Researcher: The target is a PqqD family protein from Ilumatobacter sp., possibly just one domain of it. The binder is a 77-residue minibinder.

Target sequence: MSRGHDGVVTRGRTRRGSDVVWRAVPGFVTVASIDGTSVRASGSATAVWNLLPSADAEPIDVDEIVTRLAAEYRADEDEVRADTLRTLAAWEEIGCAVREP

Starting binder: MIERLTFERFKEFISDFIKAGDLETAEELLEFFIEIITLYLAALAKNSESDEELEEELEEFYEYAKAKLAEVRARLR

Co-folded model of the target and the binder:
Amino acid sequence: MSRGHDGVVTRGRTRRGSDVVWRAVPGFVTVASIDGTSVRASGSATAVWNLLPSADAEPIDVDEIVTRLAAEYRADEDEVRADTLRTLAAWEEIGCAVREP
Amino acid sequence: MIERLTFERFKEFISDFIKAGDLETAEELLEFFIEIITLYLAALAKNSESDEELEEELEEFYEYAKAKLAEVRARLR
């Protein structure tokens, strides 16, 4: 629902892109999309990636990702939310994650 | 952090794992990238607007990865 103002926080849902493959090794995950983009992710980007469902699974609420990461790392939720949104935008820009309304 | 991987950057990562003696990780990454390159080459072969320069770069990297994988496997024996 909304939080009272017209600038209501969207509860977007997210998942991994449908045409990606990936491999986790100690310290990072490498992800490749069918369009030829390959990346290496580490730190919080890996943590977000690990919570993203595969393309054929039910997408996860972004709020759930934030809640889980804040709890796991004992971190401030507002800071985790800002980082999670930035990280998801980066994954989306390269086609490795998809946001659904 | 998300870092885009060029072929040169990937070669650096493989070299680093080899220098550290972690040949098992180097083998895993090489096998994975060979699989990816194979998929990209197959996709380009089906595309009527294929990019010859990209295809040549992928073939060059494929040959590098195969040769390096053979080297790593020989050292693992």
């Amino acid at each position: 629902m909304s939080r009272g103002h017209d600038g209501v926080v969207t509860r977007g849902r997210t998942r991994r892109g449908s045409d990606v493959v990936w491999r986790a090794v100690p310290g990072f995950v490498t992800v490749a999309s069918i369009d030829g983009t390959s990346v290496r992710a580490s730190g919080s980007a890996t943590a977000v990636w690990n919570l993203l469902p595969s393309a054929d699974a039910e997408p996860i609420d972004v709020d759930e990702i934030v809640t889980r990461l804040a709890a796991e790392y004992r971190a401030d939720e507002d800071e985790v939310r800002a980082d999670t949104l930035r990280t998801l935008a980066a994954w989306e820009e390269i086609g490795c994650a998809v946001r659904e309304p | 952090m998300i870092e885009r991987l060029t072929f040169e950057r990937f070669k650096e990562f493989i070299s680093d794992f080899i220098k550290a003696g972690d040949l098992e990780t180097a083998e895993e990454l090489l096998e994975f990238f060979i699989e990816i390159i194979t998929l990209y080459l197959a996709a380009l072969a089906k595309n009527s607007e294929s990019d010859e320069e990209l295809e040549e770069e992928l073939e060059e990297f494929y040959e590098y990865a195969k040769a390096k994988l053979a080297e790593v496997r020989a050292r693992l024996r």

What is the site like?

Modeller: It is mostly strands, with a helical patch alongside. The binder's short opening strand pairs with the target strand running through Ser38, Arg40 and Ser42, while its first two helices lie over target residues including Val21, Arg23, Phe28 and Ala32. Every structure and every effect on binding here is computed, and none is measured.

Researcher: The first candidate is Phe13Ile. In the binder's first helix, Phe13 rests against target Arg40. Does the swap raise, lower or preserve binding?

Modeller: It raises predicted binding and becomes the current lead, on which further swaps build. Ile13 keeps Arg40 and also reaches target Phe28, so a compact, branched side chain may fit between them better than a ring.

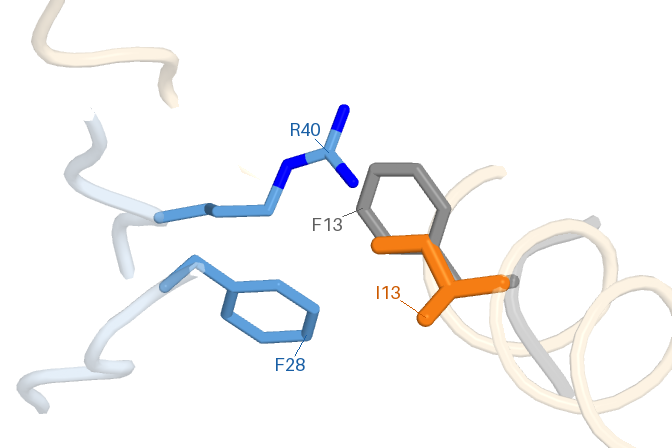
Phe13Ile beside target Phe28 and Arg40, with the old side chain gray, the new one orange and target residues blue. In every panel, a dashed line is a polar contact in that particular model; the discussion ignores those that don't recur across predictions.

Researcher: Binder Ile36, in the second helix, touches target Ala32. Would Ile36Glu hurt the binder's grip?

Modeller: Yes, it is predicted to weaken it greatly, and no reliable bound arrangement emerges. Burying a carboxylate against a nonpolar alanine probably costs too much, since the charge loses its water without gaining a partner.

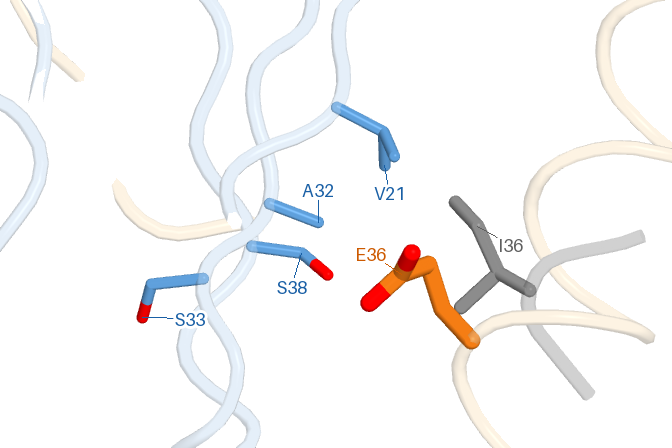
Ile36Glu with target Val21, Ala32, Ser33 and Ser38.

Researcher: Ile2, on the binder's strand, nestles among target Val39, Ala45, Ala90 and Trp91. Is Ile2Glu a good or bad idea for binding?

Modeller: A bad idea, with a steep predicted drop and no convincing placement of the binder. Those residues form a hydrophobic pocket, which likely anchors the strand and offers a charge nothing in return.

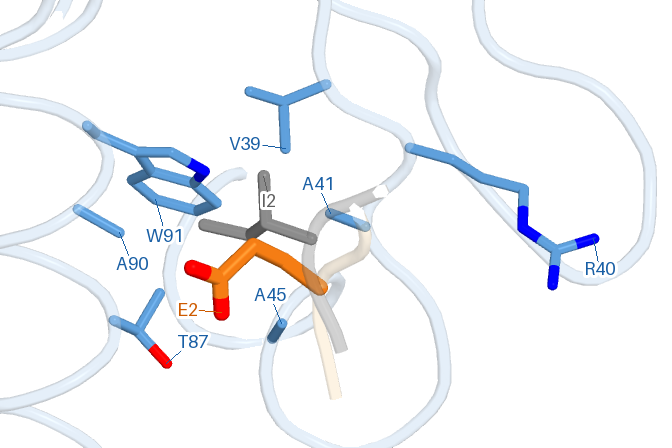
Ile2Glu among target Val39, Ala45, Ala90 and Trp91.

Researcher: Binder Tyr40, in the second helix, hydrogen-bonds to target Ser38 and the Ser33 backbone, and touches Ile34 and Gly36. Relative to the current lead, would Tyr40Trp raise or lower binding?

Modeller: Raise it, by the prediction, so the swap is kept. Trp40 retains the Ser33 bond and the Ile34 and Gly36 contacts. It loses the Ser38 bond but lies against Thr37 and Ser38. The broader ring probably covers this turn more fully while still donating a hydrogen bond.

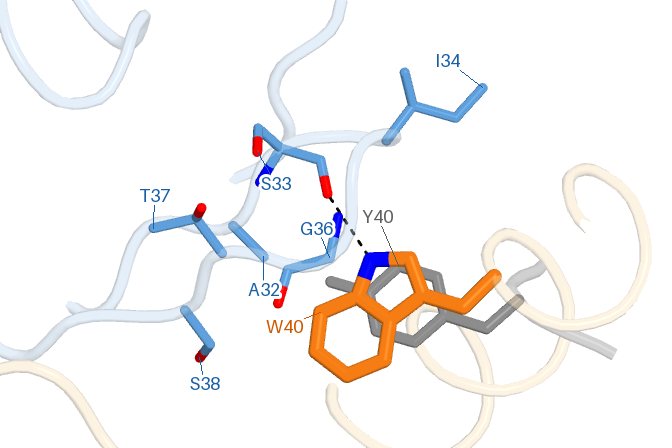
Tyr40Trp near target Ser33, Ile34, Gly36, Thr37 and Ser38.

Researcher: Back to binder Ile36, against target Ala32. Would Ile36Val disrupt binding?

Modeller: No, it enhances modelled binding and joins the lead. Val36 touches the same alanine, so the contacts don't explain the gain. A smaller nonpolar group may simply sit more comfortably.

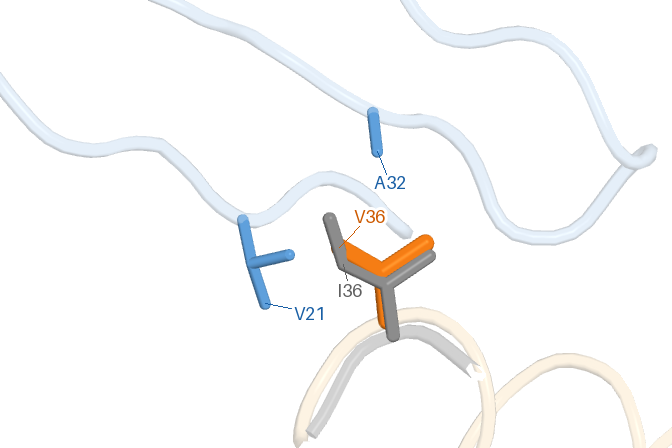
Ile36Val with target Val21 and Ala32.

Researcher: Glu3, on the binder's strand, makes both a backbone hydrogen bond and a salt bridge with target Arg40. Does Glu3Phe raise, lower or preserve binding?

Modeller: It lowers predicted binding sharply. The backbone bond survives, but the salt bridge goes, and binder Ile13 loses touch with Arg40. The glutamate may both balance the arginine's charge and hold it in place.

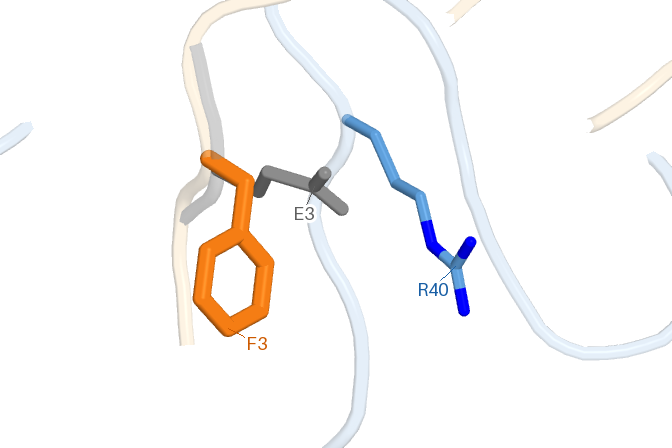
Glu3Phe beside target Arg40.

Researcher: Would Glu3Leu, at that same partner of target Arg40, hurt the grip?

Modeller: Yes, it is expected to weaken it severely, leaving no trustworthy pose. Leucine is much nearer glutamate in size, which points to the missing charge more than to bulk.

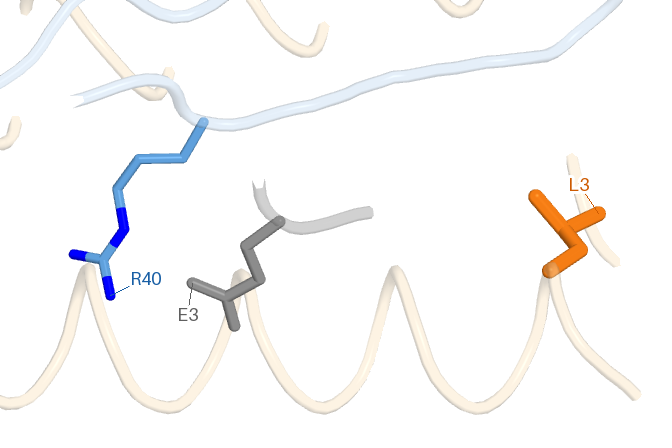
Glu3Leu, overlaid on the lead's pose, beside target Arg40.

Researcher: Phe17, in the binder's first helix, meets target Phe28. Phe17Leu: good idea or bad?

Modeller: Neither, really. Predicted binding holds steady and the lead stays. Leu17 has no consistent target contact, while binder Glu3 gains some packing against Arg40. The meeting of the two rings seems dispensable.

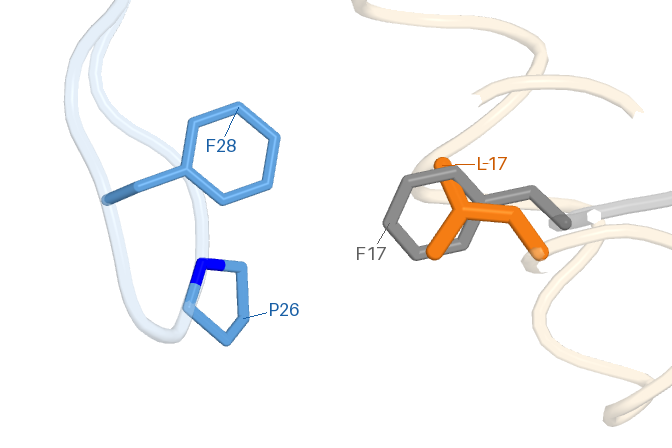
Phe17Leu near target Pro26 and Phe28.

Researcher: Leu29, in the binder's second helix, sits against target Val25 and Phe28. Would Leu29Ile raise or lower binding relative to the lead?

Modeller: Lower it, according to the prediction. Ile29 touches the same residues, so the contacts give no explanation. Branching next to the backbone may suit this helix or this patch less well.

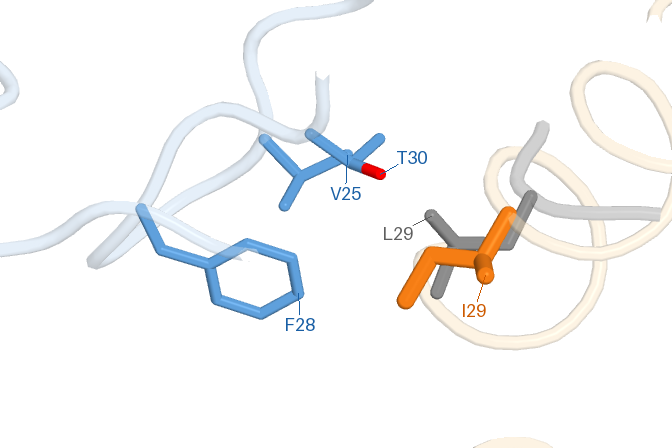
Leu29Ile with target Val25, Phe28 and Thr30.

Researcher: The next candidate combines Glu3Ile, Phe17Leu and Ala43Arg. Glu3 pairs with target Arg40, Phe17 touches Phe28, and Ala43, in the second helix, touches Ile34. Would this disrupt binding?

Modeller: Yes, modelled binding is badly disrupted. Arg43 adds a hydrogen bond to the Ile34 backbone, but Leu17 loses Phe28, Ile3 keeps only the backbone bond, and binder Ile13 leaves Arg40. Phe17Leu was neutral alone, so the lost salt bridge is the likely culprit, though Ala43Arg isn't tested separately.

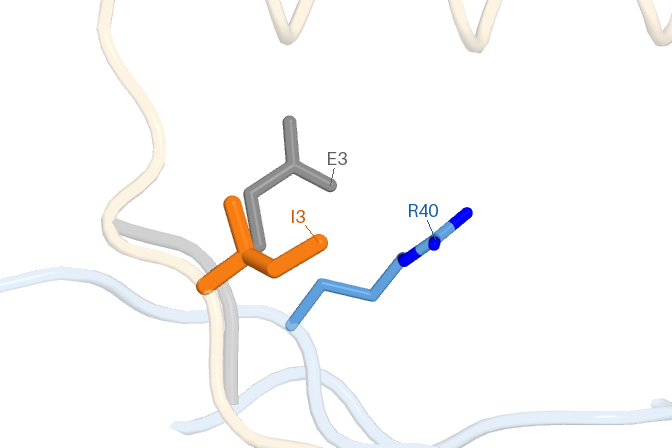
Glu3Ile beside target Arg40.

Researcher: In the current lead, binder Ile13 rests mainly on target Arg40. Does Ile13Val raise, lower or preserve binding?

Modeller: It preserves predicted binding, and Ile13 stays. Val13 touches target Phe28 instead of Arg40, so either branched residue seems adequate here.

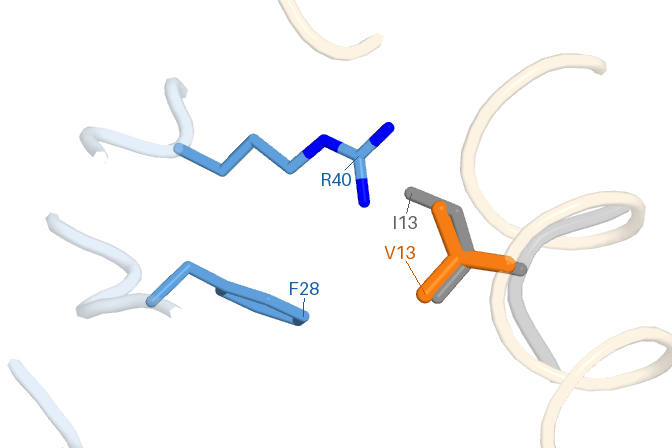
Ile13Val with target Phe28 and Arg40.

Researcher: Now take Glu3Gln, Leu5His and Arg9Lys. Glu3 pairs with target Arg40, and Arg9, in the first helix, sits near that same positive charge. Leu5, just past the binder's strand, bonds backbone to backbone with Ser38 and lies over Ser38, Val39 and Arg40. Would these hurt the grip?

Modeller: Yes, the predicted loss is large, with no dependable pose. Glutamine lacks the acid's charge, histidine makes a greasy contact more polar, and lysine remains positive. That fits the other position 3 swaps, but the blame can't be divided.

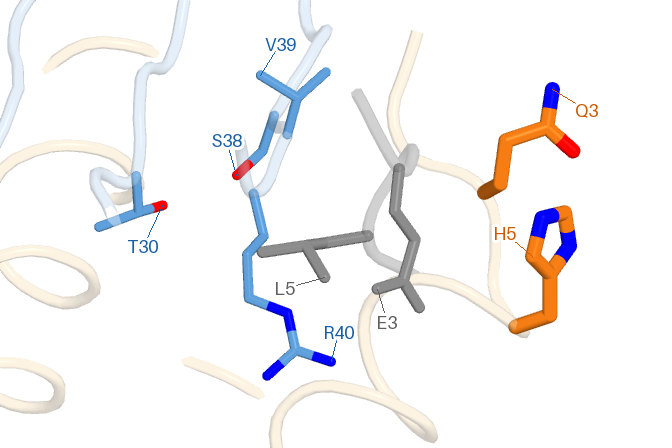
Leu5His and Glu3Gln, overlaid on the lead's pose, with target Thr30, Ser38, Val39 and Arg40.

Researcher: Binder Leu29 again, on target Val25 and Phe28. Is Leu29Tyr a good or bad idea?

Modeller: A bad one, as computed affinity falls steeply. Tyr29 keeps Phe28 and hydrogen-bonds to target Thr30, which binder Phe33 now touches too, but it gives up Val25. Given the isoleucine result, this spot probably favors leucine's particular shape, and the added bond doesn't compensate.

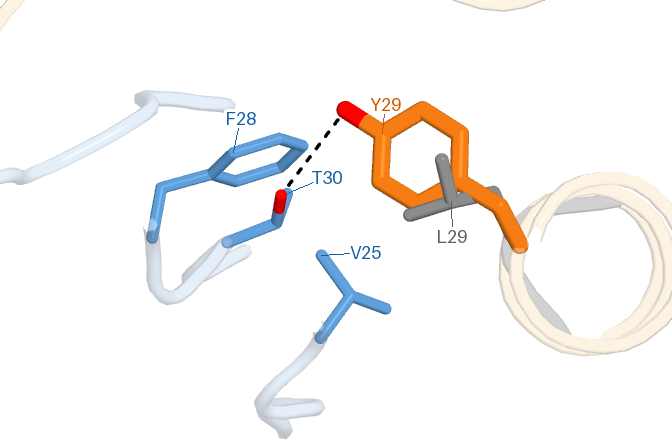
Leu29Tyr with target Val25, Phe28 and Thr30.

Researcher: Phe32, in the binder's second helix, spans target Val21, Trp22, Arg23 and Thr30. Would Phe32Asn raise or lower binding against the lead?

Modeller: Lower it, and the predicted fall is large. Asn32 touches Arg23 and hydrogen-bonds to Thr30 but loses Val21 and Trp22, although binder Val36 now reaches Val21. A small amide probably can't replace the surface that the ring buries.

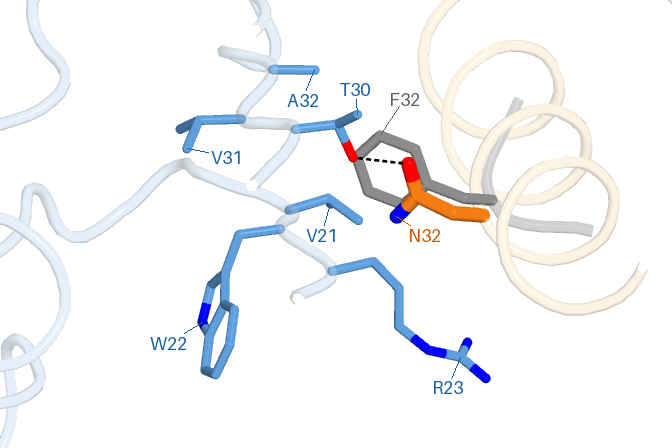
Phe32Asn over target Val21, Trp22, Arg23 and Thr30.

Researcher: Consider Phe10Gln, Glu28Asp and Leu39Met together. Phe10, in the first helix, has no regular target contact. In the second, Glu28 by now only grazes target Arg23, Ala24 and Val25, and Leu39 touches Val21. Would this disrupt binding?

Modeller: No, it enhances predicted binding, and all three are carried forward. Gln10 hydrogen-bonds to target Ser38. Asp28 settles against Arg23 with a salt bridge and a backbone hydrogen bond, and Met39 extends across Val21, Ser33 and Ile34. Binder Glu35 also pairs with Arg23, while Trp40 loses Thr37. Better charge pairing and wider packing could both help, but no swap is isolated.

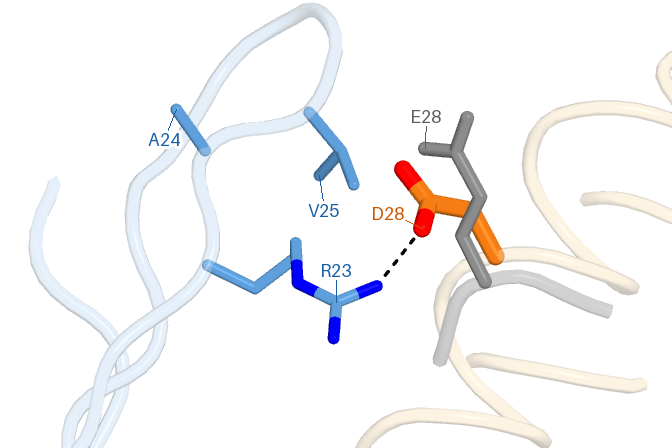
Glu28Asp near target Arg23, Ala24 and Val25.

Researcher: Next are Ile2Val, Leu5Pro and Leu29Met. Ile2 fills the pocket by target Trp91, Leu5 bonds to Ser38 and covers Val39 and Arg40, and Leu29 touches Val25 and Phe28. Do they raise, lower or preserve binding?

Modeller: They lower modelled binding drastically, and the binder finds no credible position. Proline has no backbone NH to donate, which could break the strand pairing. Valine may underfill the pocket, and methionine changes a shape-sensitive contact. Any of them could contribute.

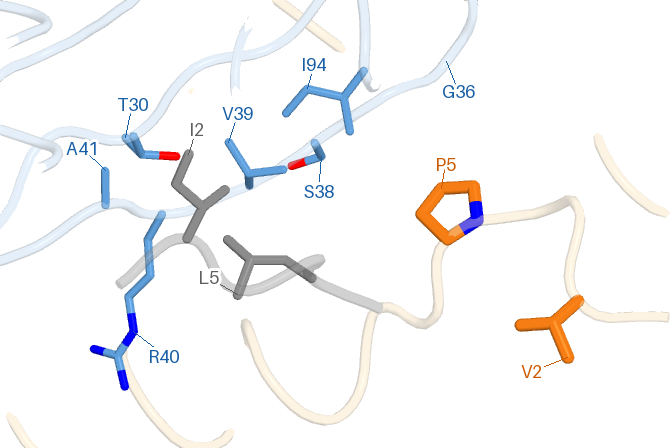
Ile2Val and Leu5Pro, overlaid on the lead's pose, near target Ser38, Val39, Arg40 and Ile94.

Researcher: Would Met1Thr, Asp22Tyr and Asp28Trp together hurt the grip? Met1 makes a backbone bond with target Ser42, Asp22 brushes Pro26 from a binder loop, and Asp28 pairs with Arg23.

Modeller: Yes, predicted binding weakens greatly. Thr1 keeps its backbone bond, and Tyr22 has no lasting contact. Trp28 keeps the backbone bond and packing at Arg23 but forfeits the salt bridge. Binder Thr25, Leu29 and Met39 lose target Pro26, Phe28 and Val21 respectively. The bulky tryptophan may shift the helix, though the other swaps can't be cleared.

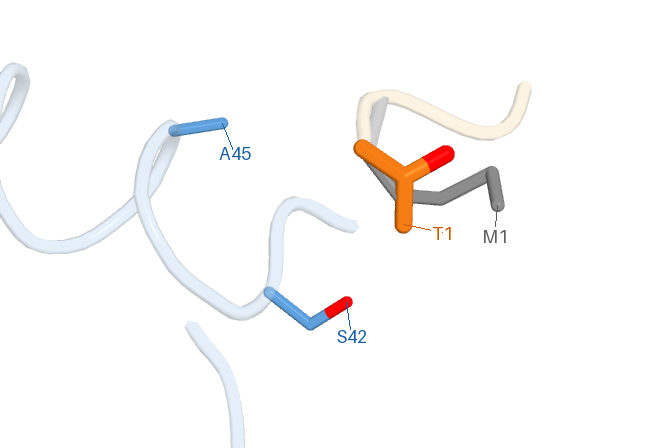
Met1Thr near target Ser42 and Ala45.

Researcher: Arg9Asp, Met39Arg and Ala65Phe: good idea or bad? Arg9 is close to target Arg40, Met39 covers Val21, Ser33 and Ile34, and Ala65, in the third helix, makes no steady target contact.

Modeller: Neither. Computed binding is about level, so the lead stands. Asp9 removes the positive charge near Arg40, but neither it nor Phe65 engages the target. Arg39 retains only Val21. Binder Trp40 gains target Asp35 while losing its Ser33 bond and its Ile34 and Ser38 contacts. Relieved repulsion might offset the lost packing.

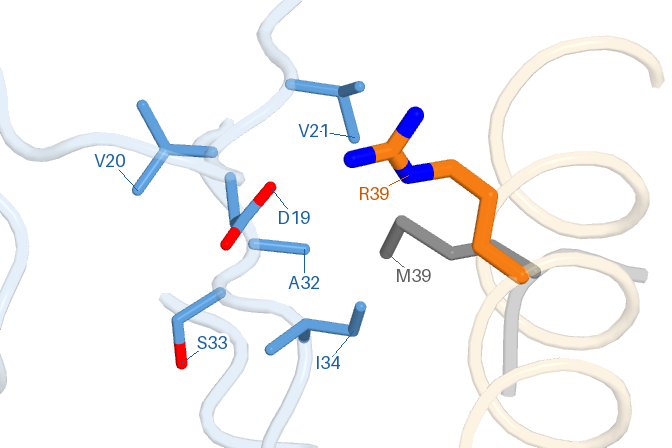
Met39Arg near target Val21, Ala32, Ser33 and Ile34.

Researcher: Binder Glu35, in the second helix, forms a salt bridge with target Arg23, and Phe61, in the third, has no regular target contact. Would Glu35Gln with Phe61Gln raise or lower binding relative to the lead?

Modeller: Raise it, the prediction says, and both are kept. Gln35 trades the salt bridge for packing on target Val21, Gln61 stays off the target, and binder Thr25 loses Pro26. With Asp28 already serving Arg23, a second acid may be unnecessary, but the gain can't be assigned to either swap.

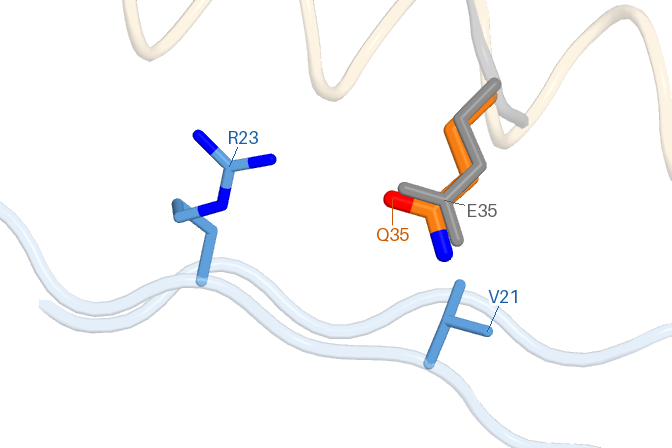
Glu35Gln with target Val21 and Arg23.

Researcher: Which design comes out best overall?

Modeller: That last candidate, which carries Phe10Gln, Phe13Ile, Glu28Asp, Glu35Gln, Ile36Val, Leu39Met, Tyr40Trp and Phe61Gln. Its predicted binding is far better than the start's, and its modelled interface is confident, although Gln10's bond to target Ser38 doesn't persist in it.

Final binder: MIERLTFERQKEIISDFIKAGDLETAEDLLEFFIQVITMWLAALAKNSESDEELEEELEEQYEYAKAKLAEVRARLR

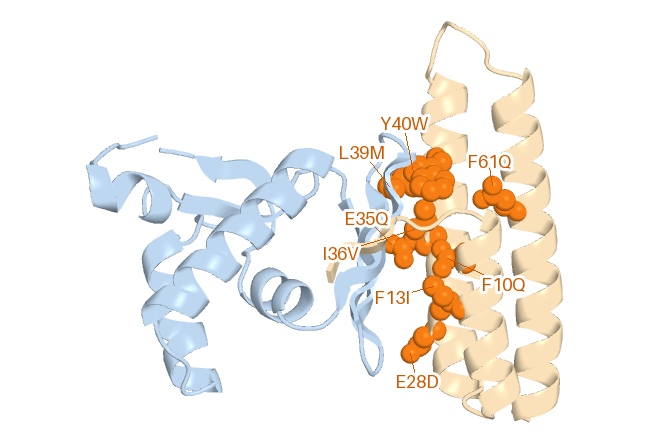
The final complex, with the target pale blue, the binder pale orange and side chains that differ from the start as orange spheres.

Researcher: So what does this target want from a binder?

Modeller: The predictions favor a short strand whose backbone pairs with target Ser38, Arg40 and Ser42. It should carry a hydrophobic anchor like Ile2 for the pocket by Trp91, an acid like Glu3 for Arg40, and probably a nonpolar residue like Leu5.

On the binder's helices, they favor isoleucine or valine at 13, leucine at 29 against target Val25 and Phe28, and a broad ring like Phe32 over Val21 to Arg23. Small, nonpolar Val36 suits target Ala32, and Trp40 suits the turn around Ile34. Asp28 facing Arg23, with Gln35 and Met39 over Val21, also looks favorable, though these come only from combined swaps. Position 17 is more forgiving.

The predictions argue against putting an acid at 2 or 36, removing the charge at 3, reshaping Leu29, or trading broad nonpolar packing for a lone hydrogen bond.